# Nanobody mutations at a loop and sheet of a DUF3887 protein

The nanobody covers a patch of the DUF3887 domain-containing protein from Caenispirillum where a helix runs into an acidic loop, beside strands that present hydrophobic side chains among polar and charged ones.

Target sequence: MPAVLHRLRAVLVLVPLMFTAATGPAAGQVIDSPESWTEGTFNELRAGRYDGFETRLREALEADPRQLTDMVARLRQWAGTDQVIYVDLLLNQNYGSSLLRRVYQVHYGGRRFMFFLTQFARGSDGWLLMDFKASTSPGDFLGP

Starting nanobody: EVQLVESGGGLVQAGGSLRLSCVASGIKLDHSALAWYRQPPGNERDWVATIGRRSTYYADSVKGRFTVSRDNAKNTLYLQMNSLEPEDTATYYCWDSNYYIWGQGTLVTVSS

Computed backbone of the complex, before any changes:
Amino acid sequence: MPAVLHRLRAVLVLVPLMFTAATGPAAGQVIDSPESWTEGTFNELRAGRYDGFETRLREALEADPRQLTDMVARLRQWAGTDQVIYVDLLLNQNYGSSLLRRVYQVHYGGRRFMFFLTQFARGSDGWLLMDFKASTSPGDFLGP
Amino acid sequence: EVQLVESGGGLVQAGGSLRLSCVASGIKLDHSALAWYRQPPGNERDWVATIGRRSTYYADSVKGRFTVSRDNAKNTLYLQMNSLEPEDTATYYCWDSNYYIWGQGTLVTVSS
């Protein structure tokens, strides 16, 4: 009749400890819109939030971010108290449907410029940030 | 001079295997994100696989058959290609994120 002991629940402890090993370290950040991600990242820079700028890059970048802290520190030191005035897109290259290369010129007060390169590659369900670089020399990024 | 040199291509029968290598000179690959692309005859260059610092990523058409790996001590990126199909016929290129360069390619021909 009533399976009183049925609630033995024991049963369902069940759980297969199905290893959630697949949920190990987060996979790289797959980005839906390179444009929106890039704008959000430069908005941190416009706001003078260099820690936020660095965090967004560190979370997204698929290359080893070992140089990232130094790059951000050098950028911050180079900018000093000058503020970003606006950002121009100088180069927008596509290599087929799978690789996006863009160069931005960031205008600072004091008539100084910093140039940024972004490269995105196709991931399974979006885009992967493969590289992010800064230079005061546009020739470093606007090669052939 | 900074170069990427692909090798290991050739003629192989369907169902066969090949291992491609991409050896870098003049740069180190160990901090780059790296990728393989292929260009079938008469077509555009298509993405095949990416190896980043956290994971590897594959195009749906090669998933389960191809494996990307790297050996930083040898400054080399690899692509192991198993269960090859005629549709895998292409020139295969490696790409390095840090220096924005391509190799010259290695031709893979898969015959029926």
């Amino acid at each position: 009749m009533p399976a009183v002991l049925h609630r033995l629940r024991a049963v369902l402890v069940l759980v297969p400890l199905m290893f959630t090993a697949a949920t190990g370290p987060a996979a790289g950040q797959v980005i839906d819109s390179p444009e929106s991600w890039t704008e959000g990242t430069f908005n941190e820079l416009r706001a003078g939030r260099y820690d936020g700028f660095e965090t967004r890059l560190r979370e997204a970048l698929e290359a080893d971010p070992r140089q990232l802290t130094d790059m951000v520190a050098r950028l911050r030191q180079w900018a000093g108290t000058d503020q970003v005035i606006y950002v121009d897109l100088l180069l927008n290259q596509n290599y087929g449907s799978s690789l996006l290369r863009r160069v931005y010129q960031v205008h600072y007060g004091g008539r100084r410029f910093m140039f940024f390169l972004t490269q995105f590659a196709r991931g399974s369900d979006g885009w992967l940030l493969m590289d992010f670089k800064a230079s005061t020399s546009p020739g470093d990024f606007l090669g052939p | 001079e900074v170069q990427l040199v692909e090798s290991g291509g050739g003629l192989v029968q369907a169902g066969g295997s090949l291992r491609l290598s991409c050896v870098a000179s003049g740069i180190k690959l160990d901090h780059s994100a790296l990728a393989w692309y292929r260009q079938p005859p008469g077509n555009e260059r298509d993405w095949v696989a990416t190896i980043g610092r956290r994971s590897t990523y594959y195009a749906d058409s090669v998933k389960g058959r191809f494996t990307v790996s790297r050996d930083n001590a040898k400054n080399t990126l690899y692509l192991q290609m198993n269960s090859l199909e005629p549709e895998d016929t292409a020139t295969y290129y490696c790409w390095d994120s840090n220096y924005y360069i391509w190799g010259q390619g290695t031709l893979v021909t898969v015959s029926s």

Numbering is sequential along each chain and follows no antibody scheme. All structures and effects on binding are computed, reflecting how a model judges the predicted interface, and none is measured.

At the start, the binder's CDR1 and CDR2 meet the target loop around E62 and D64, while CDR3 lies on the strands bearing L99, Q119, M130 and K133. Each variant is made from, and compared with, the best design so far, called the incumbent.

## The target's M130 strand and acidic loop

S to N at position 97, in CDR3, ranks far lower than the starting design. The serine rests against target M130 and hydrogen bonds to its backbone. Asparagine is also polar but larger, and may fit this space poorly. The variant has no reliable pose from which to read new contacts, and the start remains the incumbent.

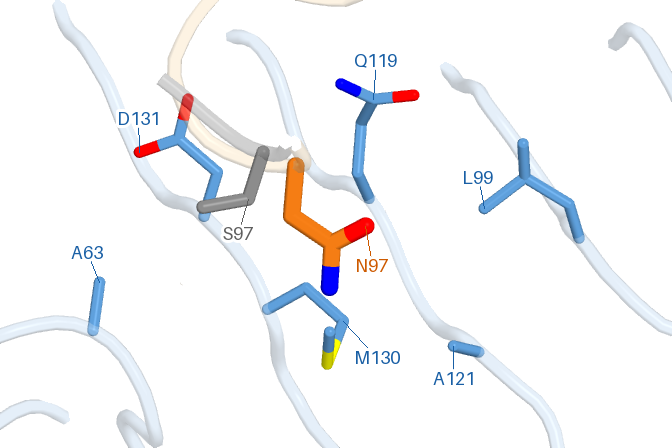
S to N at position 97, overlaid on the earlier pose near target Q119 and M130, with the old side chain gray, the new one orange and target residues blue. Only one of the repeated predictions is pictured each time, with dashes for its possible hydrogen bonds; a bond that most other predictions lack is treated as absent in the text.

G to K at position 52, in CDR2, is predicted to weaken binding greatly. The glycine only grazes target E62. Lysine could in principle pair with that acid, but the model cannot place this variant with confidence. The binder loop may depend on glycine's small size or backbone freedom.

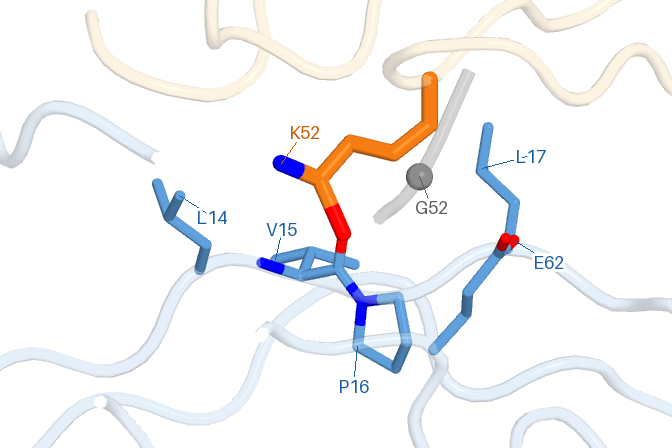
G to K at position 52, with target E62 and L14 through L17.

A variant combining S to V at position 32 with N to L at position 98 comes out far behind in the prediction. S32, in CDR1, brushes target A63, while N98, in CDR3, hydrogen bonds to target K133. Both replacements remove polar groups, but the resulting pose is uncertain and neither can be singled out.

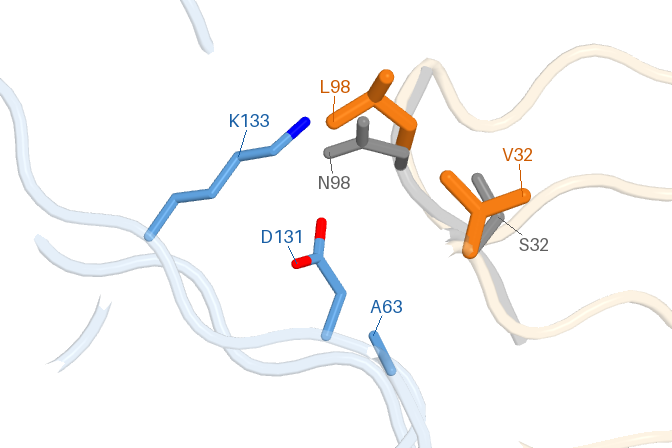
S to V at position 32 and N to L at position 98, with target A63, D131 and K133.

G to R at position 52 also ranks far lower. Glycine's glancing contact with target E62 gives way to no dependable arrangement. As with lysine, the likely lesson is that a nearby acid does not guarantee room for a long basic side chain.

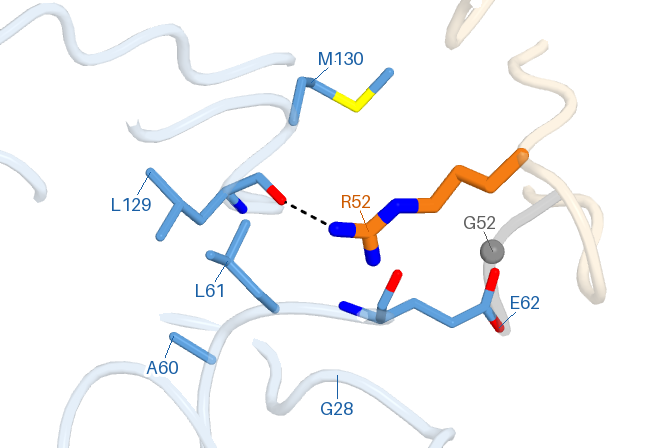
G to R at position 52, with target L61, E62 and M130.

Together, H to E at position 31 and W to L at position 95 are expected to hurt considerably. H31, in CDR1, hydrogen bonds to target D64 and leans on R66, while W95, in CDR3, covers target L99, Q119 and M130. The new contacts are unresolved. Glutamate might be repelled by D64, and leucine might leave hydrophobic surface uncovered.

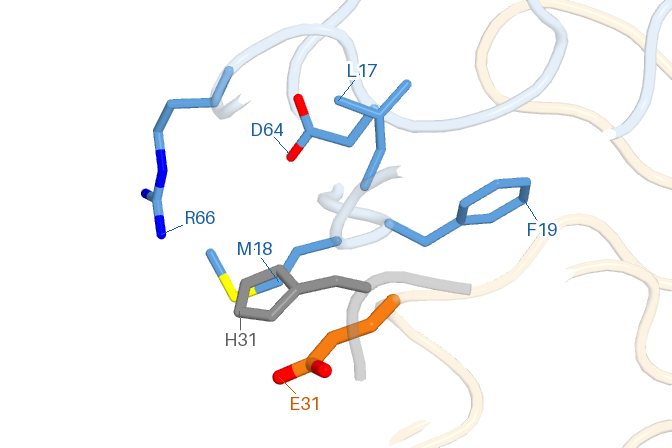
H to E at position 31, with target D64 and R66.

With T to Y at position 50 and R to S at position 54, both in CDR2, the nanobody is predicted to bind much more weakly. T50 sits on target L128 and M130. R54 forms a salt bridge with target E62 and hydrogen bonds to the backbone of E59 and L61. Tyrosine may crowd the strand, or serine may leave a gap, but no trustworthy pose settles which.

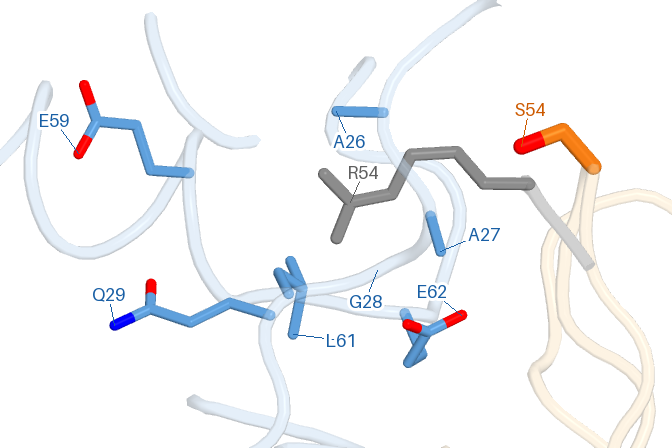
R to S at position 54, overlaid on the earlier pose beside target E59, L61 and E62.

H to N at position 31, paired with S to F at position 97, ranks far lower. The original residues hydrogen bond to target D64 and the M130 backbone, respectively, and their replacements cannot be located reliably. Asparagine may cover less of the loop than histidine, and phenylalanine may be too bulky against the strand.

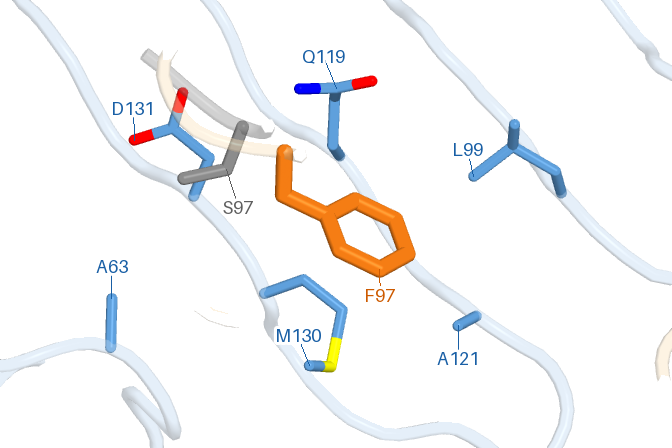
S to F at position 97, with target L99, Q119 and M130.

The prediction puts A to Y at position 33, with S to A at position 97, far behind. A33, in CDR1, nestles among target E62, A63 and M130, where a large ring could plausibly clash. Alanine at 97 also lacks the hydroxyl that serine offers the M130 backbone. The variant docks without confidence, and either mutation could be responsible.

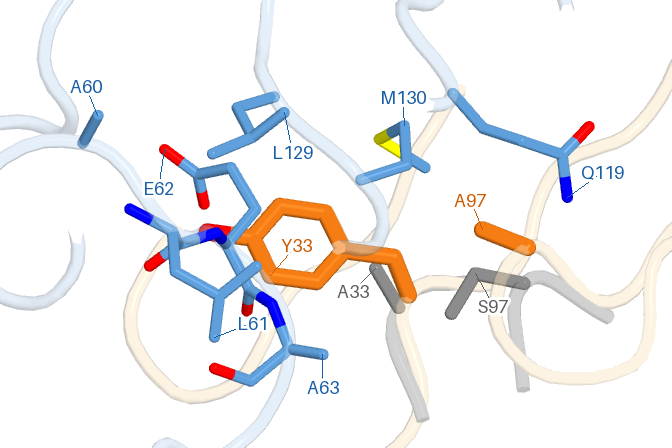
A to Y at position 33 and S to A at position 97, overlaid on the earlier pose near target E62, A63 and M130.

## CDR2 between target L128 and E62

Combining S to R at position 32 and T to N at position 50 is predicted to weaken binding sharply. S32 hardly meets target A63, whereas T50 lies against L128 and M130. No firm pose emerges. Asparagine may be too polar for that hydrophobic patch, although the bulk of arginine could matter as much.

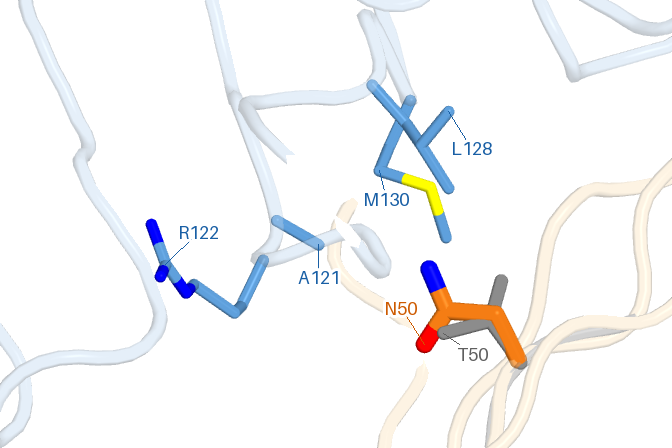
T to N at position 50, overlaid on the earlier pose near target L128 and M130.

Y to V at position 57, in CDR2, ranks far lower on its own. The tyrosine lies against target E62 and L128 and hydrogen bonds to E62 and the G28 backbone. Valine's placement is uncertain, but it has neither ring nor hydroxyl, which suggests that tyrosine's reach, its hydrogen bonding or both are important.

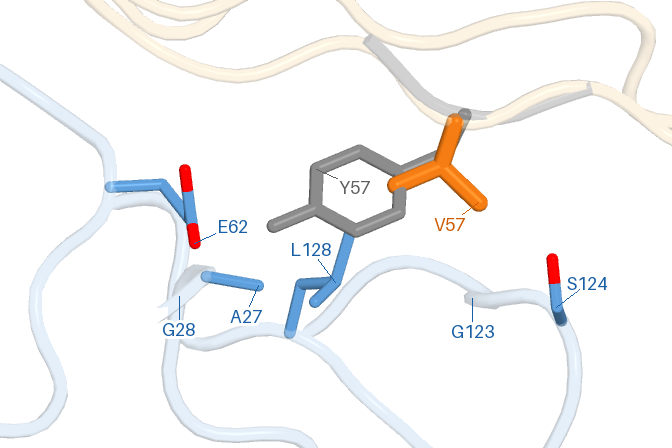
Y to V at position 57, overlaid on the earlier pose with target G28, E62 and L128.

A to L at position 33, together with R to P at position 53, is expected to hurt badly. A33 fits between the target's loop and M130. R53, in CDR2, hydrogen bonds to the target backbone at R58, L61 and A63 and pairs its own backbone with that of E62. With no credible new pose, crowding by leucine and proline's lack of hydrogen bond donors both remain possible causes.

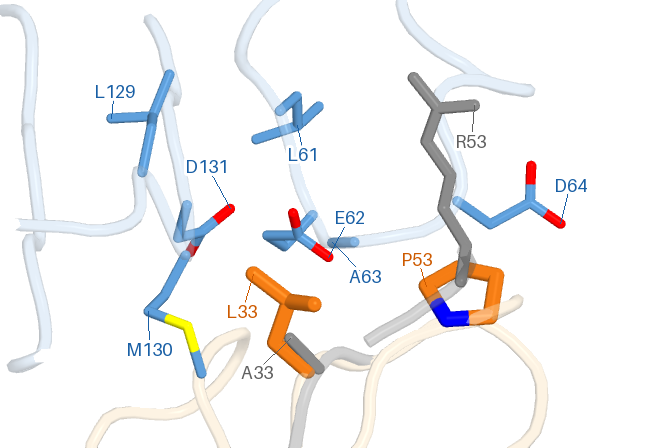
A to L at position 33 and R to P at position 53, overlaid on the earlier pose with target E62, A63 and M130.

G to Y at position 52 plus R to H at position 54 comes out far behind in the prediction, leaving the start as incumbent. Both original residues meet target E62, glycine faintly and arginine through a salt bridge. The new contacts are unclear, but the single mutations at 52 suggest that tyrosine's bulk could be enough to explain the result.

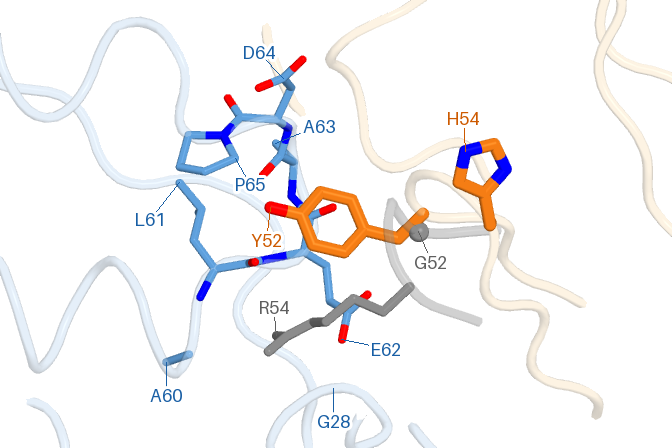
G to Y at position 52 and R to H at position 54, overlaid on the earlier pose along target A60 through P65.

## CDR3 on the strands and CDR2 at the helix end

S to P at position 97, with N to Q at position 98, ranks higher, and both mutations carry forward. P97 gives up serine's hydrogen bond to target M130, but rests on M130 and D131 and makes a backbone hydrogen bond to Q119. Q98 holds no steady contact, whereas N98 bonds to target K133. Contacts of binder A33 with target A63 and binder Y100 with target Q119 also disappear. Compact, rigid proline may hold CDR3 in a suitable shape, though its contribution is not isolated.

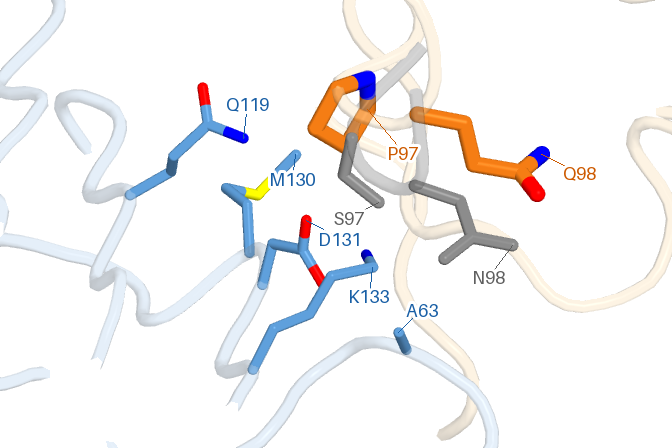
S to P at position 97 and N to Q at position 98, with target Q119, M130, D131 and K133.

Against this new incumbent, R to K at position 54 with Y to M at position 57 is predicted to bind far more weakly. R54 and Y57 both engage target E62, and the model finds no convincing placement after the change. Lysine keeps the charge, while methionine lacks the ring and hydroxyl, so the valine result makes position 57 a reasonable suspect.

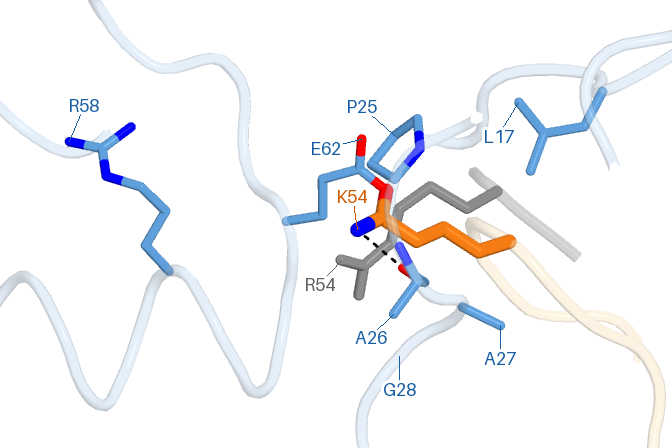
R to K at position 54, with target A27, G28, R58 and E62.

R to Q at position 54 and Y to L at position 100 together rank far lower. Glutamine cannot keep the salt bridge to target E62. In the incumbent, CDR3's Y100 hydrogen bonds to target Q93 and Y95 and touches Y95 and R101, a shift from its starting place by D131 and K133. Leucine's side chain cannot make such bonds, but the pose is doubtful and the cause stays open.

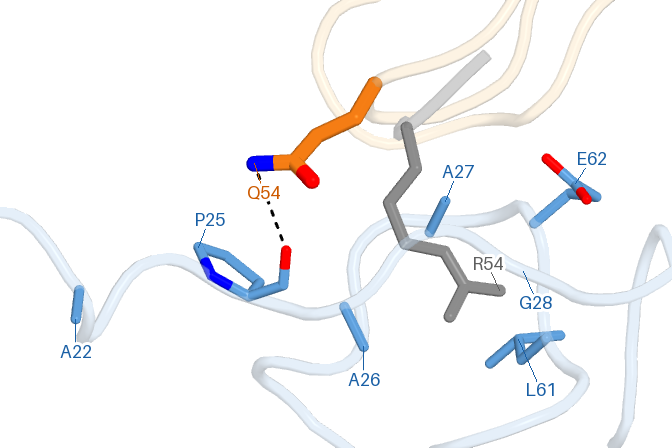
R to Q at position 54, with target A27, G28, L61 and E62.

R to F at position 54 is predicted to strengthen binding and joins the incumbent. Arginine's salt bridge and hydrogen bonds give way to a ring lying against target A27, G28, E59, A60 and E62. Elsewhere, binder Y100 regains target Q119, and binder R53 loses its packing against A63. The charge thus appears dispensable, perhaps because a broad, flat side chain suits these small residues and the glutamates' carbon chains.

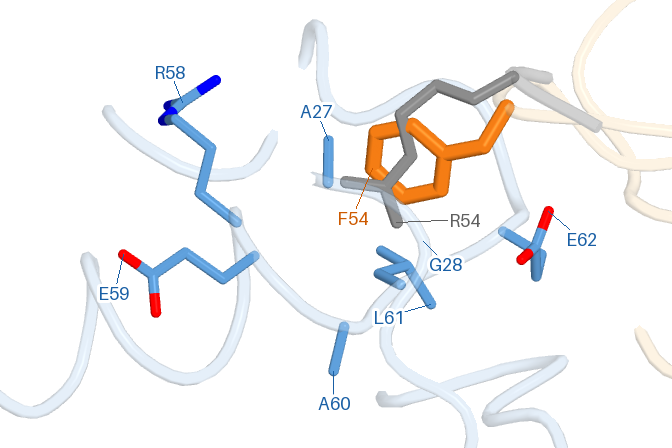
R to F at position 54, with target A27, G28, E59, A60 and E62.

T to I at position 50, with Y to E at position 100, comes out ahead in the prediction and becomes the incumbent. Isoleucine keeps threonine's contacts with target L128 and M130 while offering a more hydrophobic surface. E100 trades tyrosine's packing against target R101, L117 and Q119 for a salt bridge with R101. Binder Y37, in the framework, loses its hold on target S98. Either mutation, or both, could supply the gain.

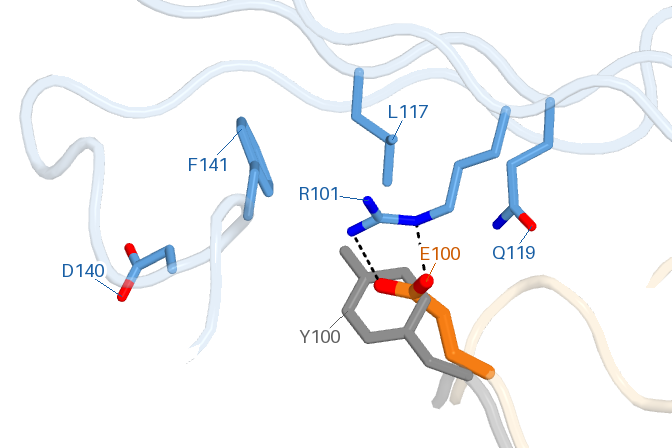
Y to E at position 100, with target R101, L117 and Q119.

G to S at position 52, alongside W to F at position 95, ranks far lower and is not kept. G52 skims target E62, and W95 covers L99 and M130. The variant's contacts cannot be established. Even serine may be too much at 52, or the smaller ring may cover the strands inadequately.

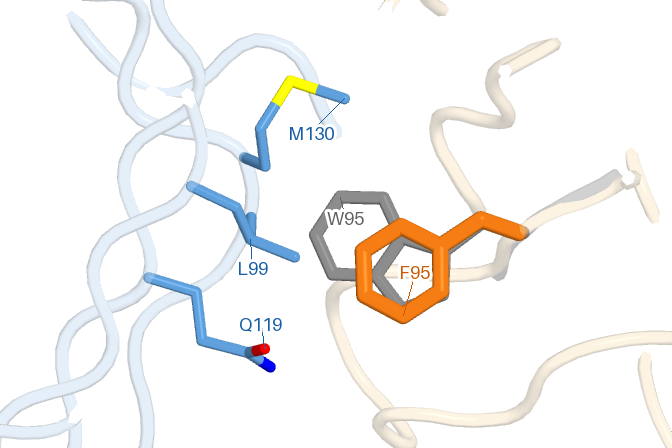
W to F at position 95, overlaid on the earlier pose with target L99, Q119 and M130.

## The whole interface

The best design carries I50, F54, P97, Q98 and E100. It ranks far higher than the start and has a confidently predicted interface, in which binder A33 again touches target A63 and Q98 makes a backbone hydrogen bond to target K133.

Final nanobody: EVQLVESGGGLVQAGGSLRLSCVASGIKLDHSALAWYRQPPGNERDWVAIIGRFSTYYADSVKGRFTVSRDNAKNTLYLQMNSLEPEDTATYYCWDPQYEIWGQGTLVTVSS

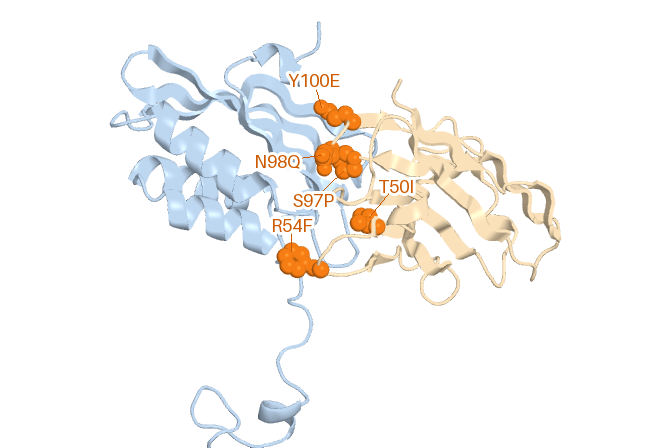
The final complex, with the target pale blue, the binder pale orange and side chains that differ from the start as orange spheres.

Around the target's acidic loop, the predictions favor hydrogen bonding backed by aromatic packing: binder H31 at D64, R53 along the backbone, Y57 at E62, and phenylalanine at 54 against A27, G28 and the helix end. On the strands they favor hydrophobic cover, with binder I50 on L128 and M130 and W95 on L99 and M130. Framework W47 and W102 extend that cover to target R122 and L99. Compact proline at 97 and an acid at 100 facing target R101 also fit, although these, like I50, are supported only by paired mutations.

The clearest things to avoid are long basic residues in place of G52, valine in place of Y57, and asparagine at 97. Paired mutations add more tentative warnings against enlarging A33, shrinking W95, or replacing H31 or R53. Overall, the predictions favor keeping positions 33 and 52 small and fitting the surface around target E62 closely, over simply answering its charge.